# Designing a minibinder against an HK97 gp10 family phage protein

The target was an HK97 gp10 family phage protein from Peptostreptococcus, and its binding site posed a mixed chemical problem. Helices offered greasy patches around F11, L15, V22, I26, M139 and L147, but acids such as D7, D9, E19, E92 and E140 were scattered among them. Beside the helices ran the open edge of a strand, A73 to N77, whose backbone could pair with a partner strand. A binder therefore had to bury nonpolar surface, pair backbone with backbone and avoid stranding charge. All structures and binding changes below were computed by a model; none was measured.

Target sequence: MGFEFDDLDDFLDGLERAEKEVHEQIPKIKQNVINAVMEDVIENTPVNKDPRAVAPGTLRRSWKVRDISSDTAEVYNDAKSKNGEFYAWHVEYGHRTRLGTTKLKNHTKIYRPDGKKKVAFVRGVKMLDKALKHGEGIMEKECEKALEKILGEI

The 84-residue starting binder laid a short strand (L14 to M18) along the target's edge strand, ran helix 2 (from F20) across the target's helices, and placed helix 3 near the target's L8. This was the first baseline.

Starting binder: SEEERAKQRGDNPLKVKMDFGEYVLAYLKHLLFKAQLKMTQKRLKKAKKKGDKKKIKKLEKLEDKLKKDVKDAKRAYRKAASQQ

Predicted complex (target, then binder):
Amino acid sequence: MGFEFDDLDDFLDGLERAEKEVHEQIPKIKQNVINAVMEDVIENTPVNKDPRAVAPGTLRRSWKVRDISSDTAEVYNDAKSKNGEFYAWHVEYGHRTRLGTTKLKNHTKIYRPDGKKKVAFVRGVKMLDKALKHGEGIMEKECEKALEKILGEI
Amino acid sequence: SEEERAKQRGDNPLKVKMDFGEYVLAYLKHLLFKAQLKMTQKRLKKAKKKGDKKKIKKLEKLEDKLKKDVKDAKRAYRKAASQQ
Repeated sequence: MGFEFDDLDDFLDGLERAEKEVHEQIPKIKQNVINAVMEDVIENTPVNKDPRAVAPGTLRRSWKVRDISSDTAEVYNDAKSKNGEFYAWHVEYGHRTRLGTTKLKNHTKIYRPDGKKKVAFVRGVKMLDKALKHGEGIMEKECEKALEKILGEI
Repeated sequence: SEEERAKQRGDNPLKVKMDFGEYVLAYLKHLLFKAQLKMTQKRLKKAKKKGDKKKIKKLEKLEDKLKKDVKDAKRAYRKAASQQ
């Protein structure tokens, strides 16, 4: 009589605690995914190879995180051009060159110093988009780790 | 407009808002409820071998609840994923 209820009741109590633990894992999963996305996007951000570039690597060093809430954050890049404009958009999505907006009359200006032909549109690097897509897989793995932790505490 | 988007890009950092509450919560709940359903089914099998009618009744009720919870959580994270 005294011992027959305790293993089922313990099981049920464990299930209830696990549901509470789920909510406590969200901020931890958020932080781990953001860290992974930041590492990925920084690693894949190009560095300006033009020997005339002032402070090469500025774009790569300008990735930042702003916490909004326990389950929300912003990832952003605030690198500015010489004109004071935010230019990460052009690197991410691509941009038109002066060749693509003006008519060149001098053929010697069609080629770059490295021998490659100038182009009217430079394709985007998509370093942020790729990092976010990779982050979806990381998020699922972080959820699996969180589940193992929750179930180990039962 | 395209002009407004171009001005906004030049005036604003490239940014993305990452919201973990809706999708991650639903996905993690889905994983949890699936694991709990498996644990419940294992205990139900043992209770049936012992003929413990009281435990069988409680565990069958829990199994039905968890089956619904798994389906609901799956629907929720799929809905959240489609809105990204």

## 1. V24F + F33S + R43Y

All three mutations fell on the binder's helix 2. V24 touched the target's I26, I29 and M139; F33 lay against E19, and R43 against F11. The calculation strongly disfavored the variant, so the baseline stayed. F24 kept V24's contacts and added C143, and Y43 still met F11, but S33 reached nothing on the target. Losing the large aromatic at 33 may have contributed, though the three changes were not separated.

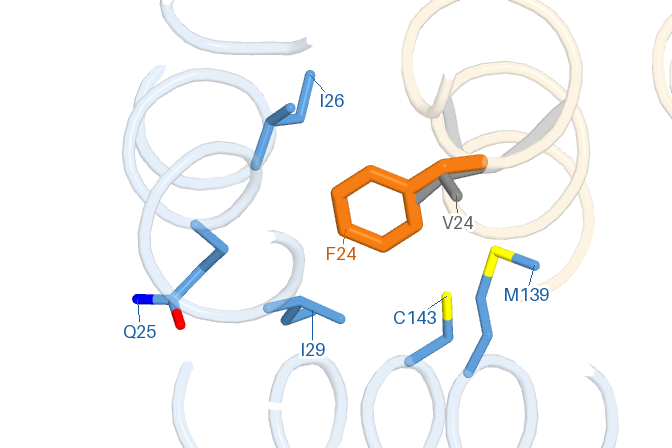
V24F is shown with the old side chain in gray, the new one in orange, and the target's Q25, I26, I29, M139 and C143 in blue. Dashes in these pictures mark polar contacts in a single prediction; the discussion ignores those that don't recur across predictions.

## 2. L14D + K29P + F33L

L14, on the binder's strand, paired backbone to backbone with the target's N77, while its side chain met A88, W89, E92 and L128. On helix 2, K29 only grazed V22 and H23, and F33 touched E19. Computed binding went down by a large margin, and the baseline was kept. D14 held on to W89 alone and lost the N77 pairing; P29 and L33 had no steady contact, and the whole binder shifted. A likely factor was the negative charge of D14 among mostly nonpolar neighbors.

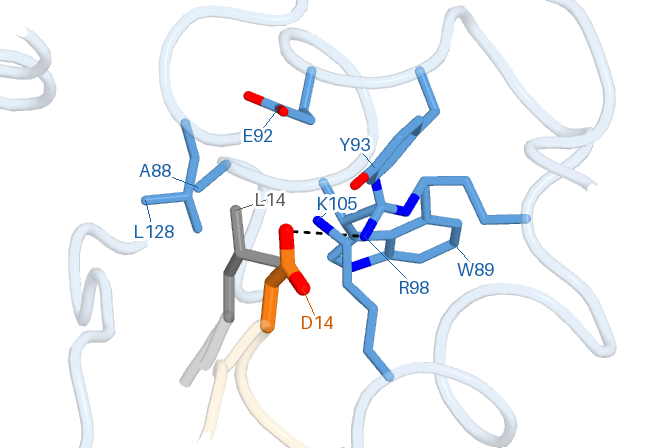
L14D is shown with the target's A88, W89, E92, Y93, R98, K105 and L128.

## 3. L14A + V24L

This variant revisited L14, with its N77 pairing and its contacts to A88, W89, E92 and L128, and V24, which touched I26, I29 and M139. Computed binding was about level, and the baseline did not change. A14 kept the backbone pairing but only W89 among the side-chain contacts, while L24 kept all three of V24's. R9 and N12 of the binder also lost their bonds to W89. Alanine is small but still nonpolar, which may be why the loss of contact cost so little.

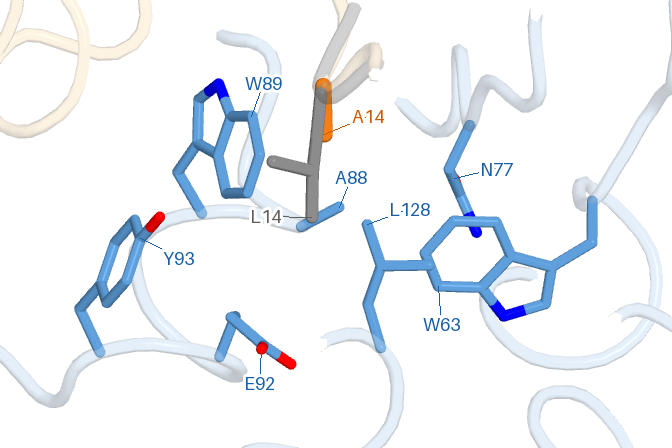
L14A is shown with the target's W63, N77, A88, W89, E92, Y93 and L128.

## 4. L28F + Q36N + R43D

On helix 2, L28 sat against the target's V22, C143, A146 and L147. The side chain of Q36 hydrogen-bonded to the backbone of L15, and R43 rested on F11. The variant was disfavored by the calculation, leaving the baseline in place. F28 reached A18 and I150 but gave up C143; N36 swapped L15 for F11, and D43 merely brushed F3. Putting a short acid where R43 had covered the nonpolar F11 was one plausible cost among several.

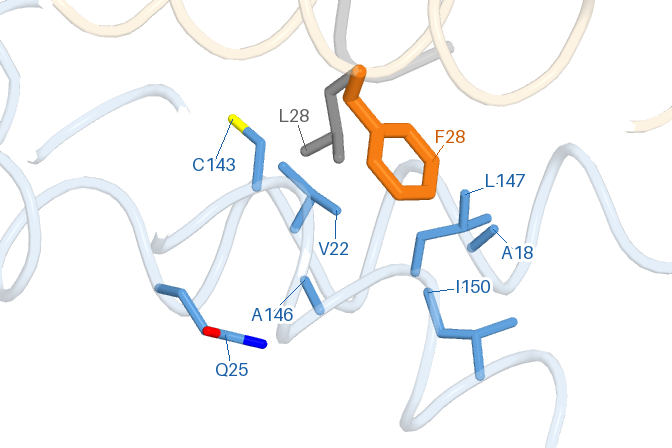
L28F is shown with the target's A18, V22, Q25, C143, A146, L147 and I150.

## 5. R9H + Q36A

R9, in the binder's short helix 1, lay on the target's W89 and bonded to it through its own backbone. Q36, on helix 2, touched L15 and hydrogen-bonded to that residue's backbone. Neither direction was favored: computed binding barely moved, and the baseline stood. H9 still met W89 without the backbone bond, and A36 still met L15 without the side-chain bond. Each replacement kept a contact with a nonpolar part of the target, which may explain the small effect.

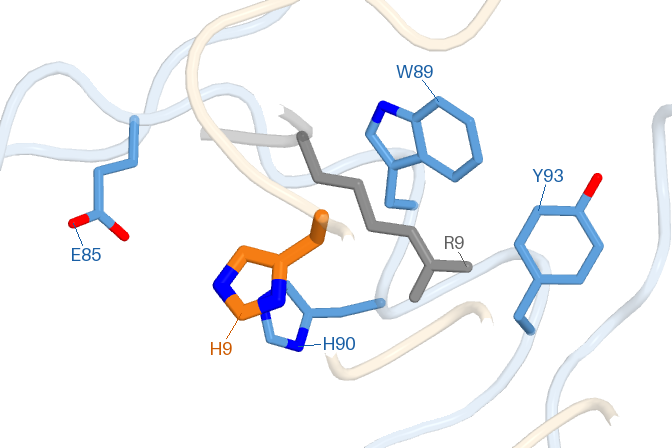
R9H is shown with the target's E85, W89, H90 and Y93.

## 6. L14F + V24I + T40H

L14 again started with its N77 pairing and its contacts to A88, W89, E92 and L128, and V24 with I26, I29 and M139. T40, further along helix 2, only skimmed F11. Computed binding went down, and the baseline was retained. F14 kept every old contact and added W63 and Y93, I24 matched V24, and H40 touched nothing steadily. More contacts did not mean a better prediction here; the greater bulk of phenylalanine may have fitted poorly, but the contacts alone cannot show that.

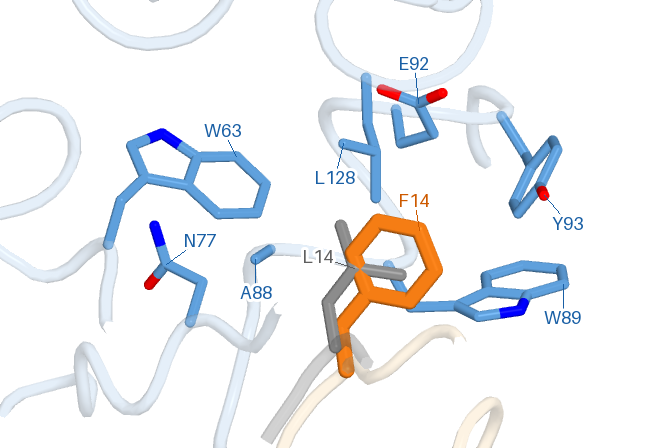
L14F is shown with the target's W63, N77, A88, W89, E92, Y93 and L128.

## 7. Q8N + Q36F + K58R

Q8, in helix 1, had no steady contact with the target. Q36 met L15 and hydrogen-bonded to its backbone, and K58, on helix 3, rested on L8. The variant was favored by the calculation and became the new baseline, carrying all three mutations. F36 now touched F11, G14, L15 and L151, while R58 kept L8 and formed a salt bridge with D9. N8 only grazed W89, and K55 lost its salt bridge with D7. A large nonpolar side chain suits the greasy patch around position 36, a probable but unisolated source of the gain.

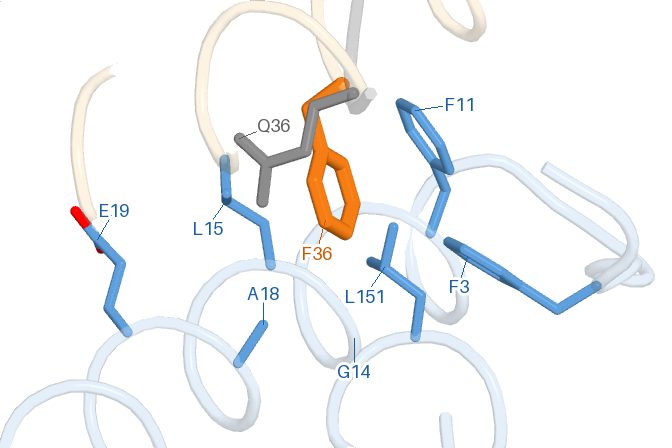
Q36F is shown with the target's F3, F11, G14, L15, A18, E19 and L151.

## 8. L14I + Y27F + L59I

L14 held its usual place against N77, A88, W89, E92 and L128. Y27, on helix 2, touched the target's E140 and C143, and L59, on helix 3, touched L8. The calculation saw no real difference, so the baseline carried on unchanged. I14 kept the pairing and all the old contacts and added W63, while F27 and I59 each kept what their predecessors had. All three swaps preserved much of the original size and nonpolar character, in keeping with the flat result.

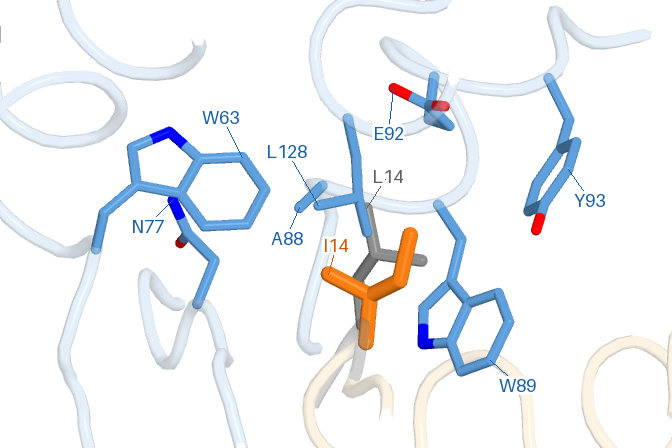
L14I is shown with the target's W63, N77, A88, W89, E92, Y93 and L128.

## 9. F20Y + L25N

F20, at the start of helix 2, touched the target's K30, V33, I34, D71 and M139 and paired with D71 through the backbone. L25 met H23 and I26. Computed binding held steady, and neither mutation was adopted. Y20 kept the backbone pairing along with K30, V33 and M139, but lost I34; N25 kept only I26. Tyrosine retains phenylalanine's aromatic ring, which probably helped position 20 tolerate the change.

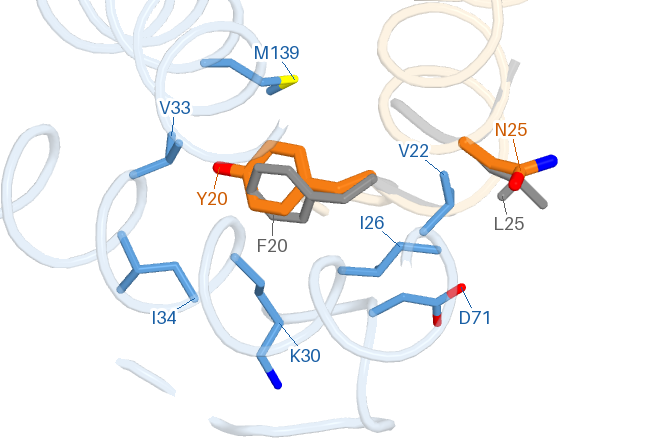
F20Y and L25N are shown with the target's V22, I26, K30, V33, I34, D71 and M139.

## 10. F36I + R58I

Two residues of the current baseline were replaced: F36, which touched F11, G14, L15 and L151, and R58, which rested on L8 and bridged to D9. Computed binding came out much the same, and the baseline kept both F36 and R58. I36 touched only L15, and I58 kept L8 but lost the salt bridge. Isoleucine is still nonpolar, so it may have suited position 36 well enough despite the fewer contacts.

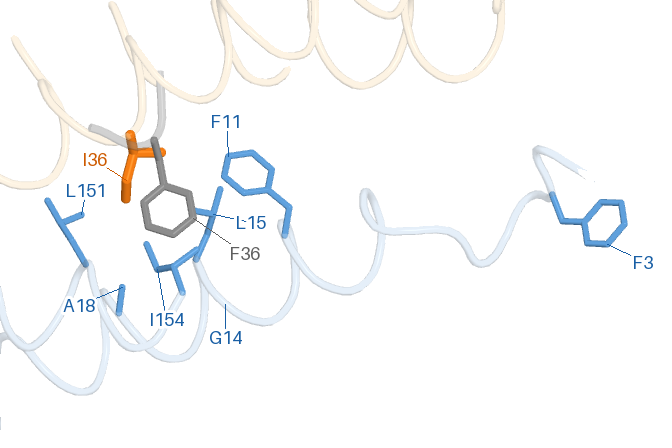
F36I is shown with the target's F3, F11, G14, L15, A18, L151 and I154.

## 11. L14K + L66A

L14 sat as before against A88, W89, E92 and L128, paired with N77. L66, on helix 3, made only slight contact with L15. The variant was disfavored by the calculation, and the baseline remained. K14 kept the pairing, lost L128, and gained both contact and a hydrogen bond with Y93; A66 touched nothing. Burying a positive charge near nonpolar residues probably outweighed the new bond, although L66A may have played a part.

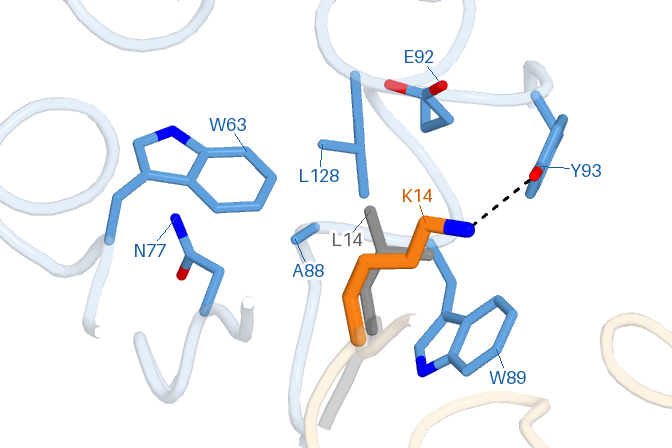
L14K is shown with the target's W63, N77, A88, W89, E92, Y93 and L128.

## 12. F33K + A35L

F33 lay against the target's acidic E19 on helix 2, and A35, two residues on, just brushed L151. Computed binding went down, so F33 and A35 stayed in the baseline. K33 formed a salt bridge with E19, and L35 made firmer contact with L151. Elsewhere, F36 lost F11 and G14. Both mutated positions gained a sensible interaction, so the contacts do not explain the fall.

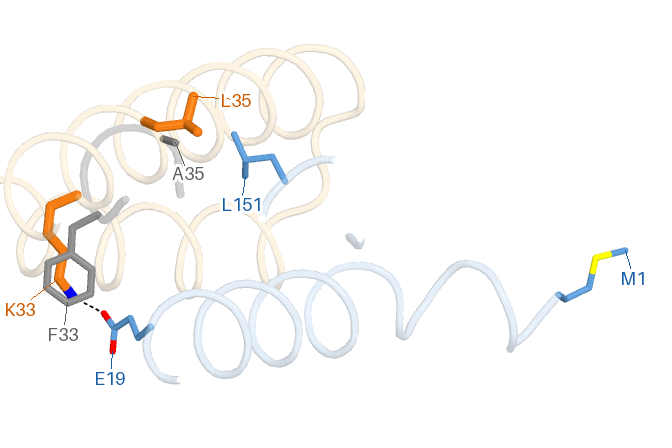
F33K and A35L are shown with the target's M1, E19 and L151.

## 13. R9K + M18F

In the current baseline R9 touched W89 through its side chain. M18, at the end of the binder's strand, paired with the backbone of A73 and rested on L132. The result was neutral in the calculation, and the baseline did not move. F18 kept all of that and added I34, V37 and V75, whereas K9 lost W89 and K15 lost its salt bridge with E74. The added nonpolar contact at 18 may have been offset by these losses.

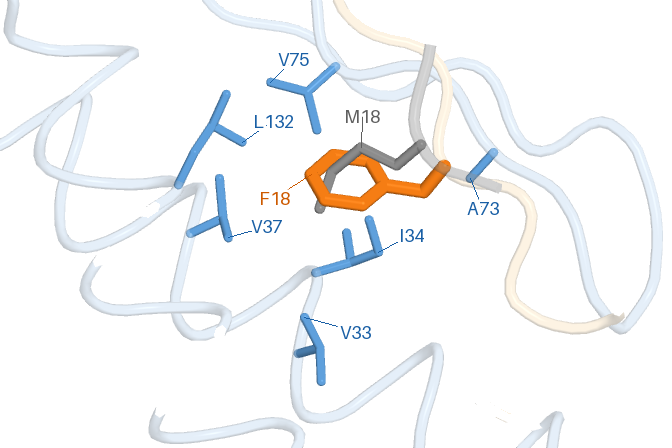
M18F is shown with the target's V33, I34, V37, A73, V75 and L132.

## 14. P13N + R43I

P13, in the loop before the strand, touched the target's D78 and F86, and R43 touched F11. Computed binding was essentially unchanged, and the baseline kept its proline and arginine. N13 held F86 but not D78, and I43 still covered F11. K15's salt bridge with E74 disappeared as well. A nonpolar isoleucine is a natural partner for F11, which may be why R43 could be replaced without evident cost.

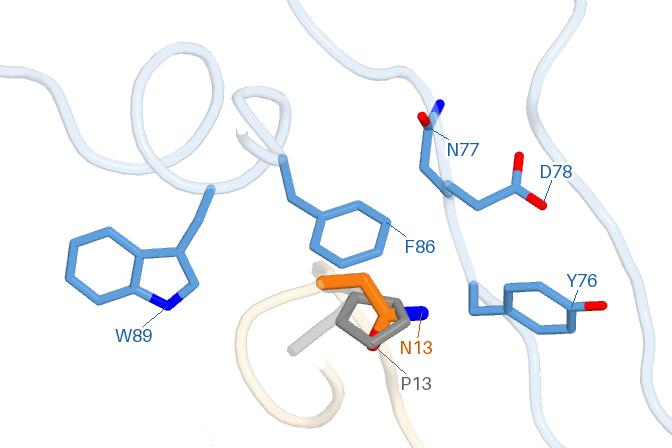
P13N is shown with the target's Y76, N77, D78, F86 and W89.

## 15. V24Y + F36L + L62F

V24 touched I29 and M139 in this baseline, F36 touched F11, G14, L15 and L151, and L62, on helix 3, touched F11 and L12. The calculation disfavored the combination, and the baseline was left alone. Y24 kept only M139 and L36 only L15, while F62 added L15 to its old contacts. The large, partly polar tyrosine may have suited position 24 badly, but no single mutation can be blamed.

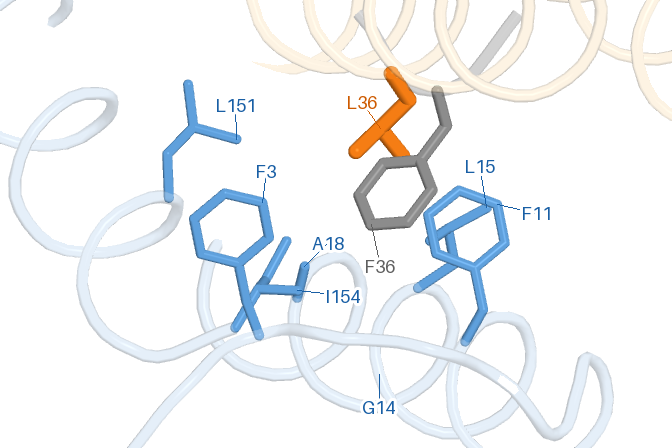
F36L is shown with the target's F3, F11, G14, L15, A18, L151 and I154.

## 16. V24P + Y27F

V24 met I29 and M139, and Y27 met E140 and C143, all on the target's helices. Computed binding went up, and both mutations entered the baseline. P24 kept M139 but lost I29, which F20 now touched instead; F27 held both of Y27's contacts. These small shifts do not account for the gain. Y27F had already appeared in a variant that came out level, which hints at V24P without proving it.

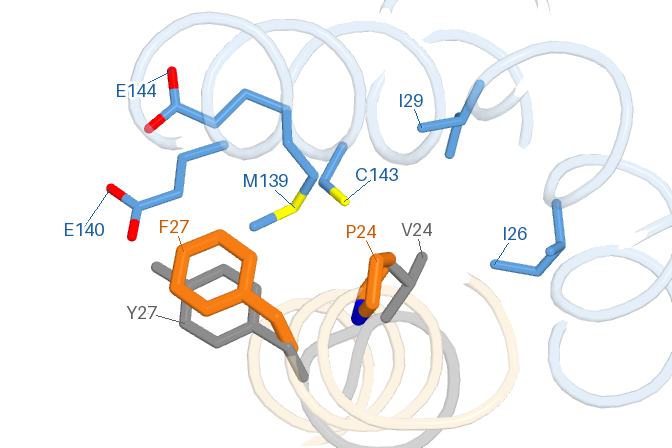
V24P and Y27F are shown with the target's I26, I29, M139, E140, C143 and E144.

## 17. E2F + K15M + G21S

E2, in helix 1, had no steady contact; K15, on the strand, lay on Y76; and G21, early in helix 2, grazed I26 and D71. The calculation neither favored nor disfavored the variant, and the baseline persisted. F2 reached L132, M15 touched E74 and Y76, and S21 touched D71. The binder's E3 also came close to D129, a pairing of like charges that may have offset some of the gains.

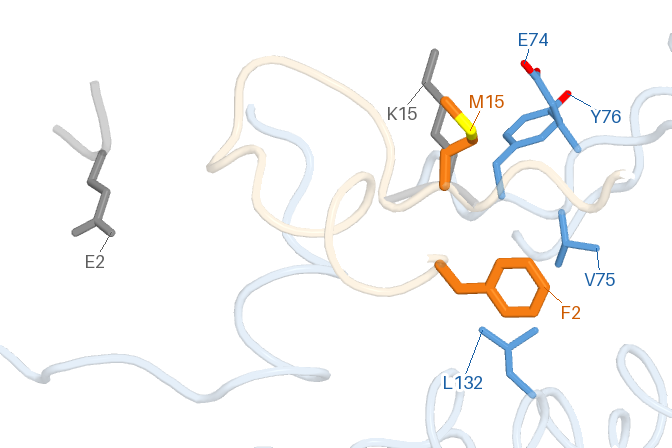
K15M and E2F are shown with the target's E74, V75, Y76 and L132.

## 18. M39R + K55R

M39, on helix 2, rested on F11, and K55, on helix 3, made only faint contact with L8. Computed binding again stayed about where it was, so neither mutation was carried forward. R39 still covered F11. R55 made a salt bridge with D7, touched L8 and used its side chain to hydrogen-bond to the backbone of E4. Opposite charges explain the attraction to D7, but not why so much new contact brought no predicted gain.

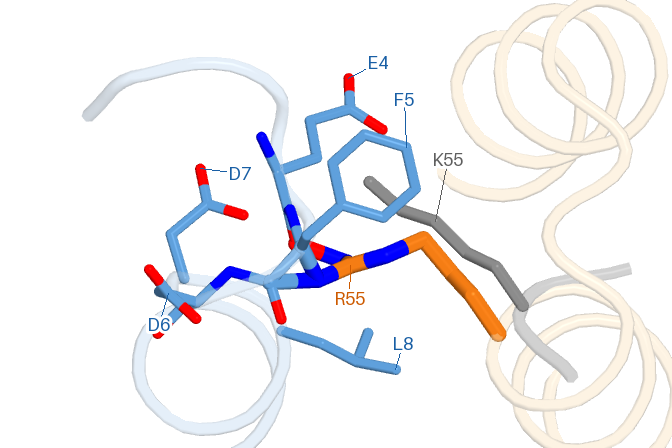
K55R is shown with the target's E4, F5, D6, D7 and L8.

## The final design

The best design was the baseline set by V24P + Y27F, which also carried Q8N, Q36F and K58R. It was predicted to bind better than the starting binder.

Final binder: SEEERAKNRGDNPLKVKMDFGEYPLAFLKHLLFKAFLKMTQKRLKKAKKKGDKKKIKRLEKLEDKLKKDVKDAKRAYRKAASQQ

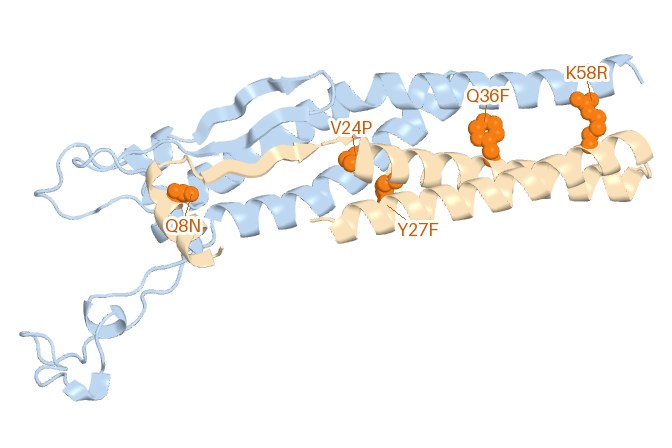
The whole final complex is shown with the target in pale blue, the binder in pale orange, and the side chains that differ from the start as orange spheres.

## What this target wants from a binder

The predictions favor a strand along the target's A73 to N77 edge, held by backbone pairing from L14, V16 and M18. At position 14 they favor a nonpolar side chain of modest size: leucine served well, and alanine and isoleucine came out level in pairs or trios. Aspartate, lysine and phenylalanine all appeared in variants that lost, so charge and extra bulk are best avoided there.

On helix 2, position 36 faces F11, L15 and L151 and appears to want a nonpolar side chain. Phenylalanine arrived with a gain and isoleucine held level, while leucine fell in a mixed variant. Position 33, near E19, is best left as phenylalanine, since serine, leucine and lysine all came with losses, though never alone. At position 24, proline came with a gain and leucine was tolerated; phenylalanine, isoleucine and tyrosine sat in losing combinations. Position 27 accepts phenylalanine or tyrosine, and position 20 probably needs only an aromatic ring.

Positive side chains at 55 and 58 can meet the acids D7 and D9, but those salt bridges look optional: losing one or gaining one left the prediction level. The broader lesson is that contact counts alone mislead. Several variants touched more of the target and were still predicted to bind no better, or worse.